Q: The target is an anti-sigma factor antagonist from Bacillota.

Target sequence: MPVTMQTAGRTMTAKLSGELDHHHTQKLREEIDRSVLKERPGRLVLDFGGVEFMDSSGIGLVLGRYRLMQELEGRLTLQAMPPHIRRVMRVAGIANLEIDEEESRI

Starting minibinder: MEEIFREALRVIEEFRRVAARGGDEYIFALFDIFYLASKHVDLAEEAVERARARGEATEEDERRLRELKRLIEEVAALLEPRRKGYVARQAAQ

All structures and binding effects here come from computation, not measurement.

The first design is Ala29→Glu + Phe34→Leu, in binder helix 2. Ala29 has no steady target contact, while Phe34 rests against target Arg87, Val88 and Val91. Is this a stronger predicted binder than its parent, the starting design?

A: Yes, stronger, and it becomes the parent. Leu34 keeps both valine contacts but leaves Arg87, and Glu29 has no steady partner. Leucine may fit this hydrophobic patch better, though either swap could be responsible.

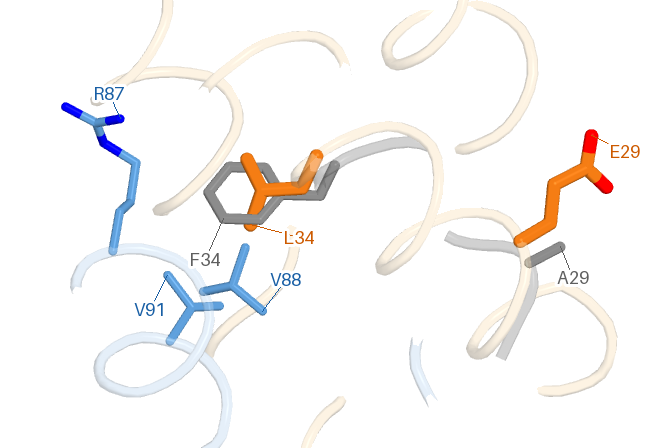
Phe34→Leu and Ala29→Glu, with old side chains gray, new ones orange, and target Arg87, Val88 and Val91 blue. Only one of the repeated predictions is pictured each time, with dashes for its possible hydrogen bonds; only those that persist from model to model count as bonds in the text.

Q: Binder Ser38 touches target His84 and hydrogen-bonds to Arg87; Glu80, in binder helix 3, salt-bridges to target Arg90 and touches Val91. Would Ser38→Asn + Glu80→Asp outcompete the parent?

A: No, it is predicted to lose by far. No reliable binding arrangement emerges. Asparagine may crowd the serine's space, and the shorter aspartate may fall short of Arg90.

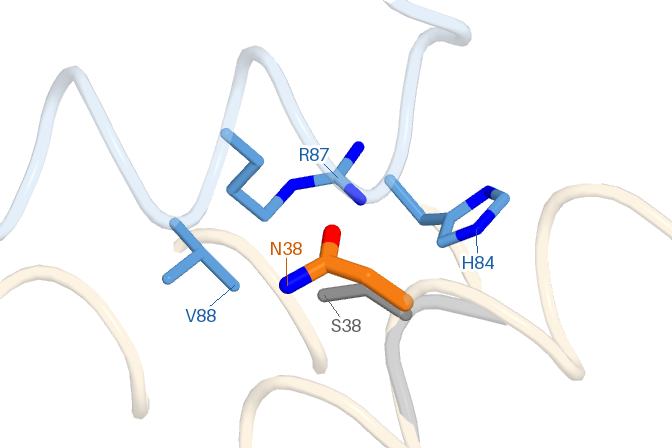
Ser38→Asn overlaid on the parent's pose, with target His84, Arg87 and Val88.

Q: Ser38→Arg + Glu73→Lys changes that serine and a helix 3 glutamate that salt-bridges to target Arg87 and Arg90. True or false: predicted binding is less tight than the parent's.

A: True, much less tight, and the binder cannot be placed with confidence. Two new positive charges probably repel the target's arginines.

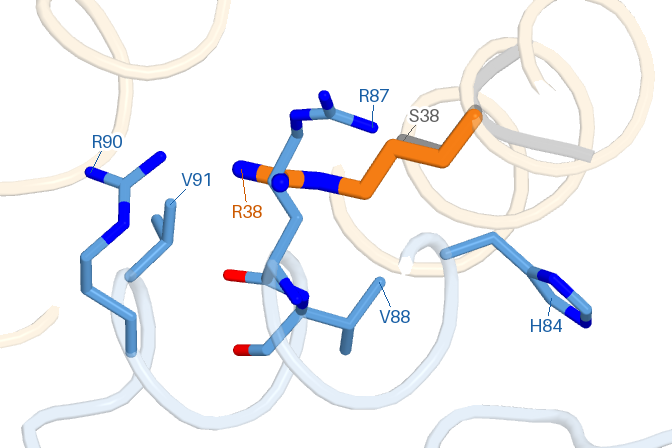
Ser38→Arg overlaid on the parent's pose, with target His84, Arg87 and Arg90.

Q: Glu73→His + Glu80→Phe replaces both binder glutamates that pair with those arginines. Pick the word for its predicted binding: stronger or weaker?

A: Weaker, by a wide margin. There is no trustworthy pose to inspect, but losing both negative partners for the arginines is a likely cause.

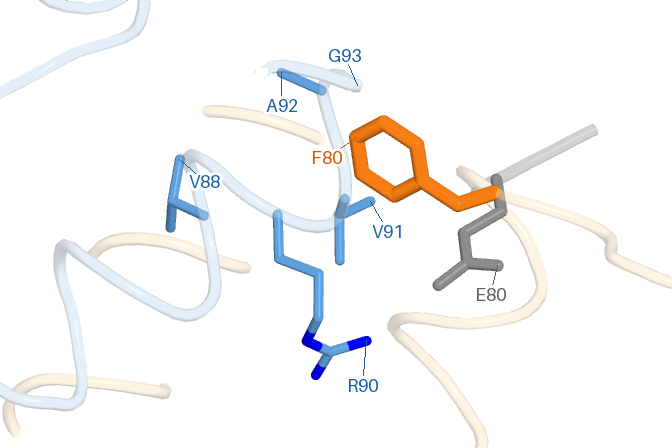
Glu80→Phe overlaid on the parent's pose, with target Arg90 and Val91.

Q: Binder Tyr35 nestles among target Phe53, Met54, His84 and Val88, hydrogen-bonding to His84 and the Met54 backbone. Binder Arg83, in helix 3, bonds to target Val91's backbone and touches Ala92 and Gly93. Does Tyr35→Arg + Arg83→Ile strengthen or weaken the complex?

A: It greatly weakens the modelled complex, leaving the pose uncertain. A charge may suit the tyrosine's largely hydrophobic site poorly, though this design cannot separate the swaps.

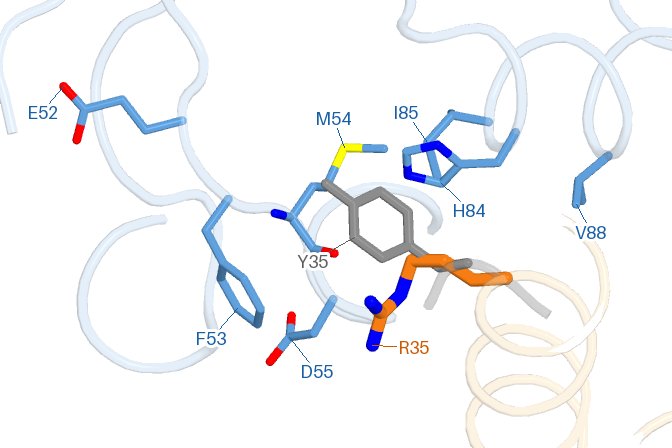
Tyr35→Arg, with target Phe53, Met54, His84 and Val88.

Q: Lys39, in binder helix 2, hydrogen-bonds to target Glu52's backbone and lies against His84. Is the Lys39→Tyr design a stronger binder than the parent?

A: No, it is predicted to be equivalent, so the parent stays. Tyr39 keeps the His84 contact without the hydrogen bond, and binder Gln90 loses its bond to target Ser56's backbone. Neither bond seems essential.

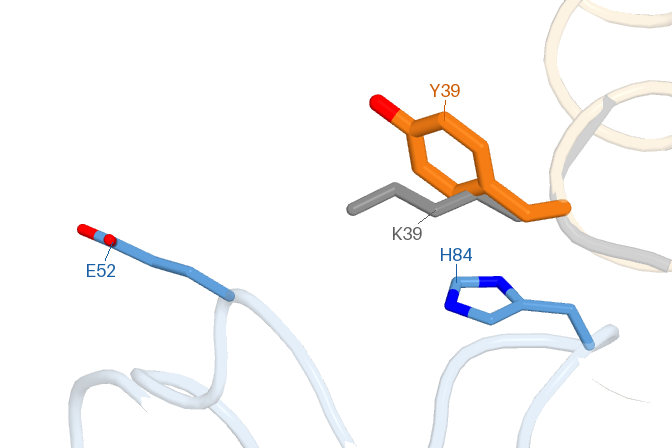
Lys39→Tyr, with target Glu52 and His84.

Q: Ile72, in binder helix 3, leans on target Arg87, while binder Glu80 meets target Arg90 and Val91. Would Ile72→Gln + Glu80→Leu outcompete the parent?

A: No, it is expected to lose heavily. Gln72 only grazes Arg87, Leu80 hardly reaches Val91, and binder Glu73 loses both salt bridges. New contacts, including a bridge from binder Asp42 to target Arg87, apparently cannot replace helix 3's charge pairing.

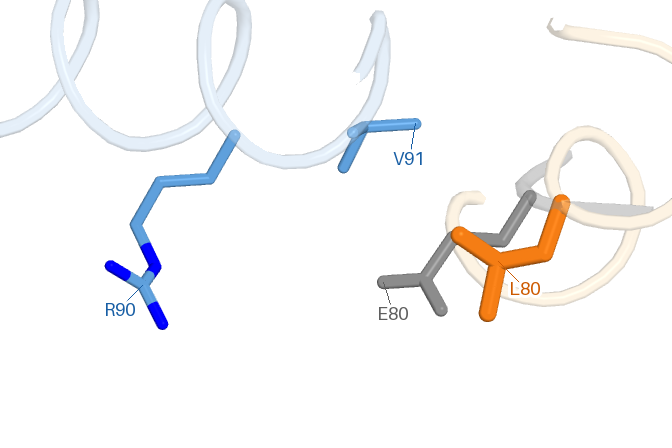
Glu80→Leu, with target Arg90 and Val91.

Q: Lys39→Arg + Ile72→Val changes the lysine by target Glu52 and His84 and the isoleucine on target Arg87. True or false: it binds less tightly than the parent.

A: False; predicted binding is roughly equal, and the parent stays. Arg39 still touches His84 and Val72 still touches Arg87, although the bond to Glu52 and binder Gln90's bond to target Ser56 disappear. These similar side chains probably preserve enough packing.

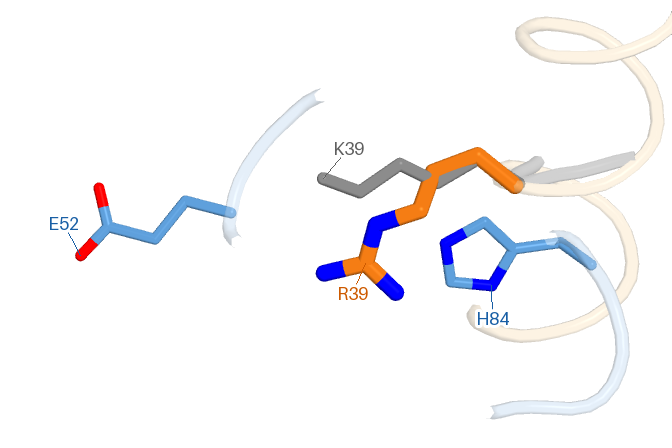
Lys39→Arg, with target Glu52 and His84.

Q: Arg83→Ile alone replaces the binder arginine contacting target Val91, Ala92 and Gly93. Does it strengthen or weaken the complex?

A: Neither, in the prediction, so it is not kept. Ile83 sits against Val91, while binder Phe31 trades target Val91 and Ala92 for Asp55 and Ser56. This tolerance points to Tyr35→Arg as the damaging half of the earlier pair.

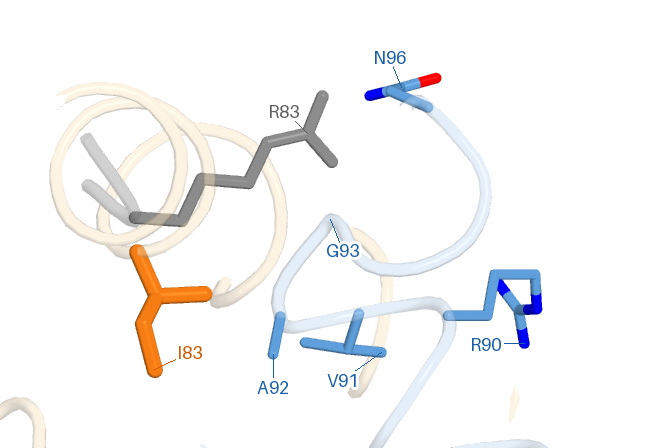
Arg83→Ile, with target Val91, Ala92 and Gly93.

Q: Gln90, late in binder helix 3, hydrogen-bonds to target Ser56's backbone. Is the Gln90→Met design a stronger binder than the parent?

A: No, computed binding is equivalent, and the parent stays. Methionine gives up the bond and just brushes target Leu63, again suggesting that this bond adds little.

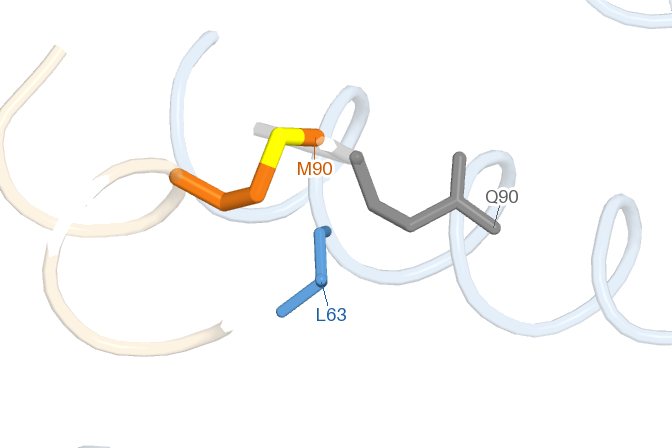
Gln90→Met, with the parent overlaid on the new pose near target Leu63.

Q: Binder Tyr35 contacts target Phe53, Met54, His84 and Val88, and binder Ser38 contacts target His84 and Arg87. Would Tyr35→Leu + Ser38→Gln outcompete the parent?

A: No, the prediction is that it would lose. The binder shifts, putting Leu35 against target Asp55, Val88 and Val91, and Gln38 against Val91. Neither touches His84, suggesting that the original pair helps position helix 2.

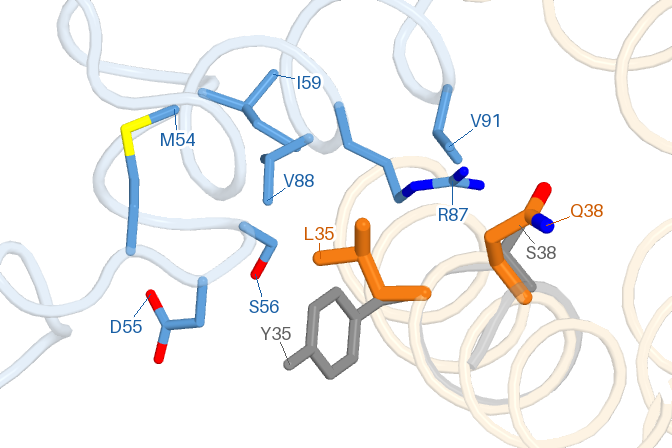
Tyr35→Leu + Ser38→Gln, with the parent overlaid on the new pose beside target Asp55, Val88 and Val91.

Q: Phe31, in binder helix 2, lies against target Ile59, Val91 and Ala92; Leu79, in binder helix 3, also touches Val91. True or false: Phe31→Trp + Leu79→Trp binds less tightly than the parent.

A: True, with a large predicted loss. Trp31 retains only Ala92, and Trp79 makes no steady contact. Two bulky rings may be too much for the space around Val91.

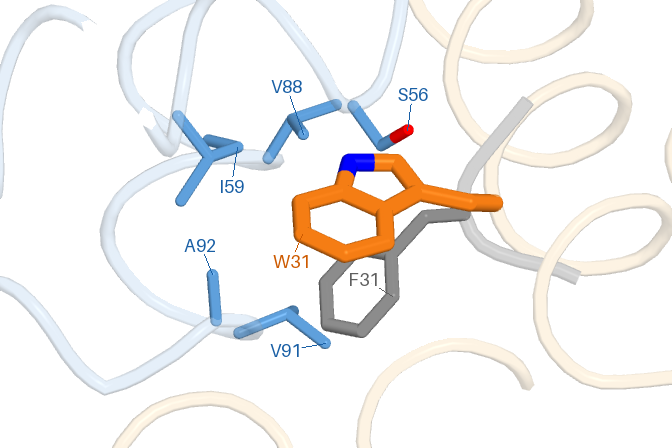
Phe31→Trp, with target Ile59, Val91 and Ala92.

Q: Pro81, in binder helix 3, has no steady target contact. Which word fits predicted binding with Pro81→Glu: stronger or weaker?

A: Stronger, and this becomes the parent. Glu81 has no steady contact either. Binder Ala76 now meets target Arg87, while binder Tyr86 leaves target Ser56 and Ile59, and binder Arg83 leaves target Gly93. The contacts don't explain the gain; removing a proline, which interrupts backbone hydrogen bonding, may steady the helix.

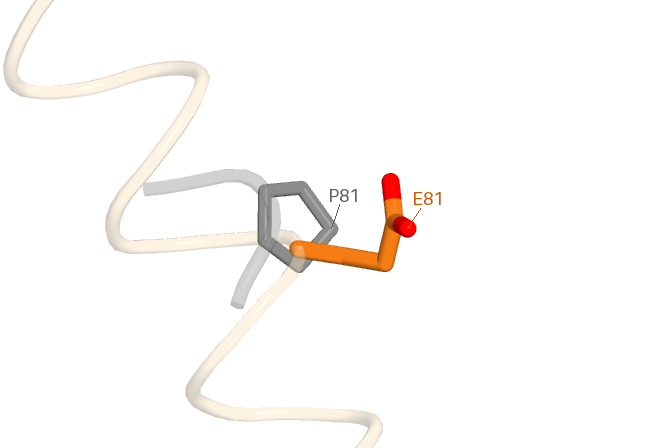
Pro81→Glu, with no target residue near enough to draw.

Q: In this parent, Tyr35 still sits among target Phe53, Met54, His84 and Val88, while binder Glu80 touches only target Val91. Does Tyr35→Arg + Glu80→Asp strengthen or weaken the complex?

A: It sharply weakens the predicted complex, and no dependable pose emerges. Losing the aromatic packing is a likely cause, though the shorter acid may contribute.

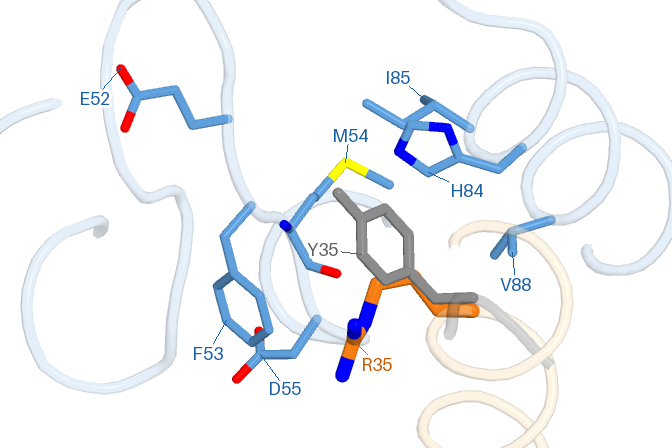
Tyr35→Arg, with target Phe53, Met54, His84 and Val88.

Q: Tyr35→Lys + Asp42→Arg changes that tyrosine and a helix 2 aspartate that touches target Pro83 and hydrogen-bonds to His84's backbone and side chain. Is this a stronger binder than the parent?

A: No, it is predicted to be far weaker, with its placement unresolved. Lysine probably cannot stand in for the ring, and arginine cannot accept hydrogen bonds as aspartate does.

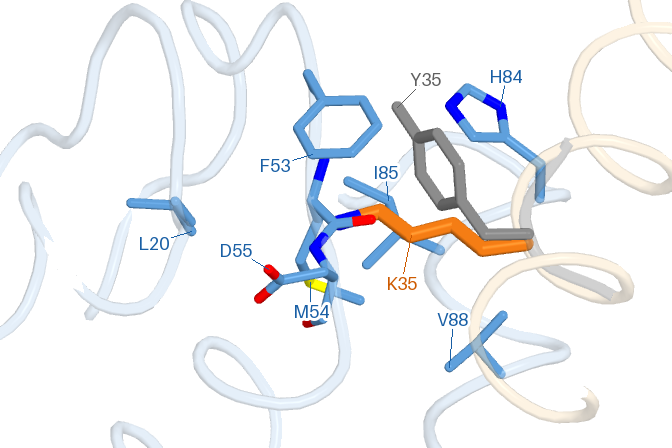
Tyr35→Lys overlaid on the parent's pose, with target Phe53, Met54, His84 and Val88.

Q: Ser38→Asn alone replaces the binder serine beside target His84 and Arg87. Would it outcompete the parent?

A: No, it is expected to fall far behind, with no convincing pose. This swap does the damage unaided. Since asparagine can also hydrogen-bond, size is the likelier problem, consistent with the losses in designs carrying arginine or glutamine here.

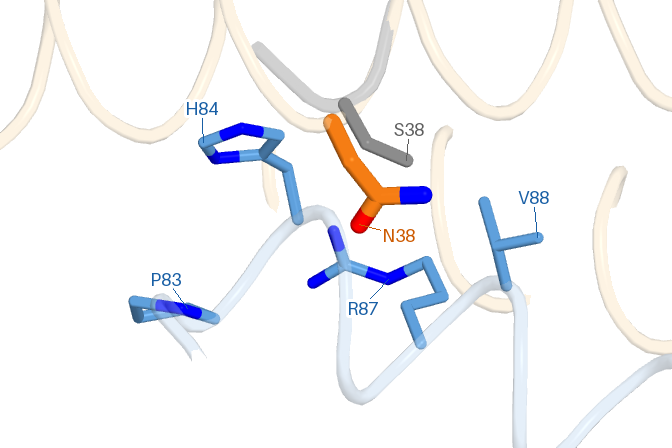
Ser38→Asn overlaid on the parent's pose, with target Pro83, His84, Arg87 and Val88.

Q: Binder Asp42 contacts target Pro83 and His84, and binder Glu73 bridges target Arg87 and Arg90. True or false: Asp42→Asn + Glu73→Val binds less tightly than the parent.

A: True, far less tightly in the prediction, and the new contacts are too uncertain to describe. Removing two negative charges probably spoils the match with this positive stretch of the target.

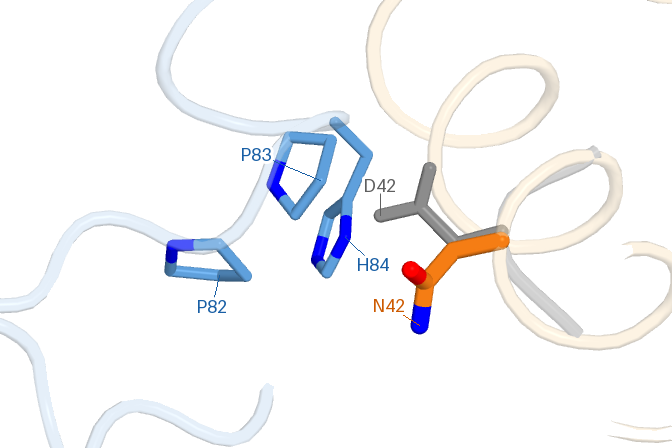
Asp42→Asn overlaid on the parent's pose, with target Pro82, Pro83 and His84.

Q: Glu73→Ser + Arg83→Lys changes that bridging glutamate and the binder arginine contacting target Val91's backbone and Ala92. Is predicted binding stronger or weaker?

A: Weaker. Ser73 has no steady target contact, Lys83 touches Ala92 and bonds to its backbone, and binder Glu80 leaves Val91. Since position 83 tolerates isoleucine in the earlier parent, the lost salt bridges are the likelier cause.

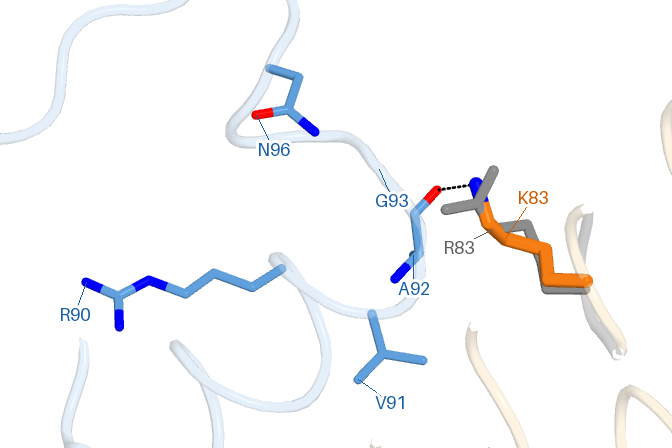
Arg83→Lys, with target Val91, Ala92 and Gly93.

Q: Which design is best overall?

A: The one carrying Ala29→Glu + Phe34→Leu + Pro81→Glu. It is predicted to bind far better than the start, with a confidently modelled interface.

Final sequence: MEEIFREALRVIEEFRRVAARGGDEYIFELFDILYLASKHVDLAEEAVERARARGEATEEDERRLRELKRLIEEVAALLEERRKGYVARQAAQ

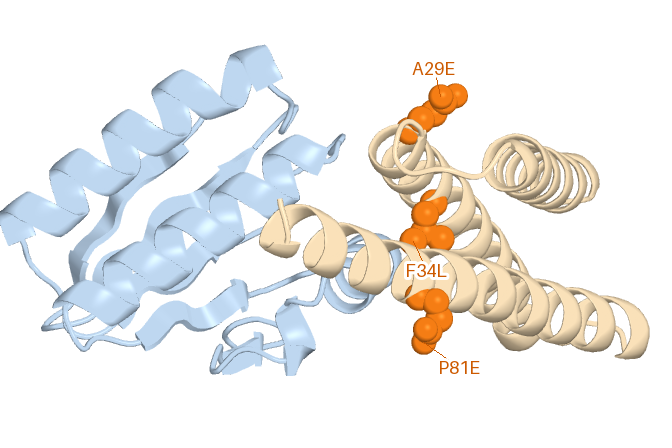
The final complex, with the target pale blue, the binder pale orange and side chains differing from the start as orange spheres.

Q: What does this target want from a binder?

A: On binder helix 2, the predictions favor aromatic Tyr35 against target Phe53, Met54, His84 and Val88, small Ser38 beside target Arg87, and Asp42 hydrogen-bonding to target His84. Around target Val91, they favor the hydrophobic set of binder Phe31, Leu34 and Leu79.

On binder helix 3, they favor acidic Glu73 facing target Arg87 and Arg90, keeping Glu80, and glutamate over proline at 81. Binder positions 39, 83 and 90 tolerate the alternatives tried, and 72 accepts valine.

They argue against enlarging binder residue 38, putting positive charge at 35, 42 or 73, removing the interface acids at 42, 73 and 80, or placing tryptophans at both 31 and 79. Only the warning about position 38 rests on an isolated swap; the others are inferred from pairs.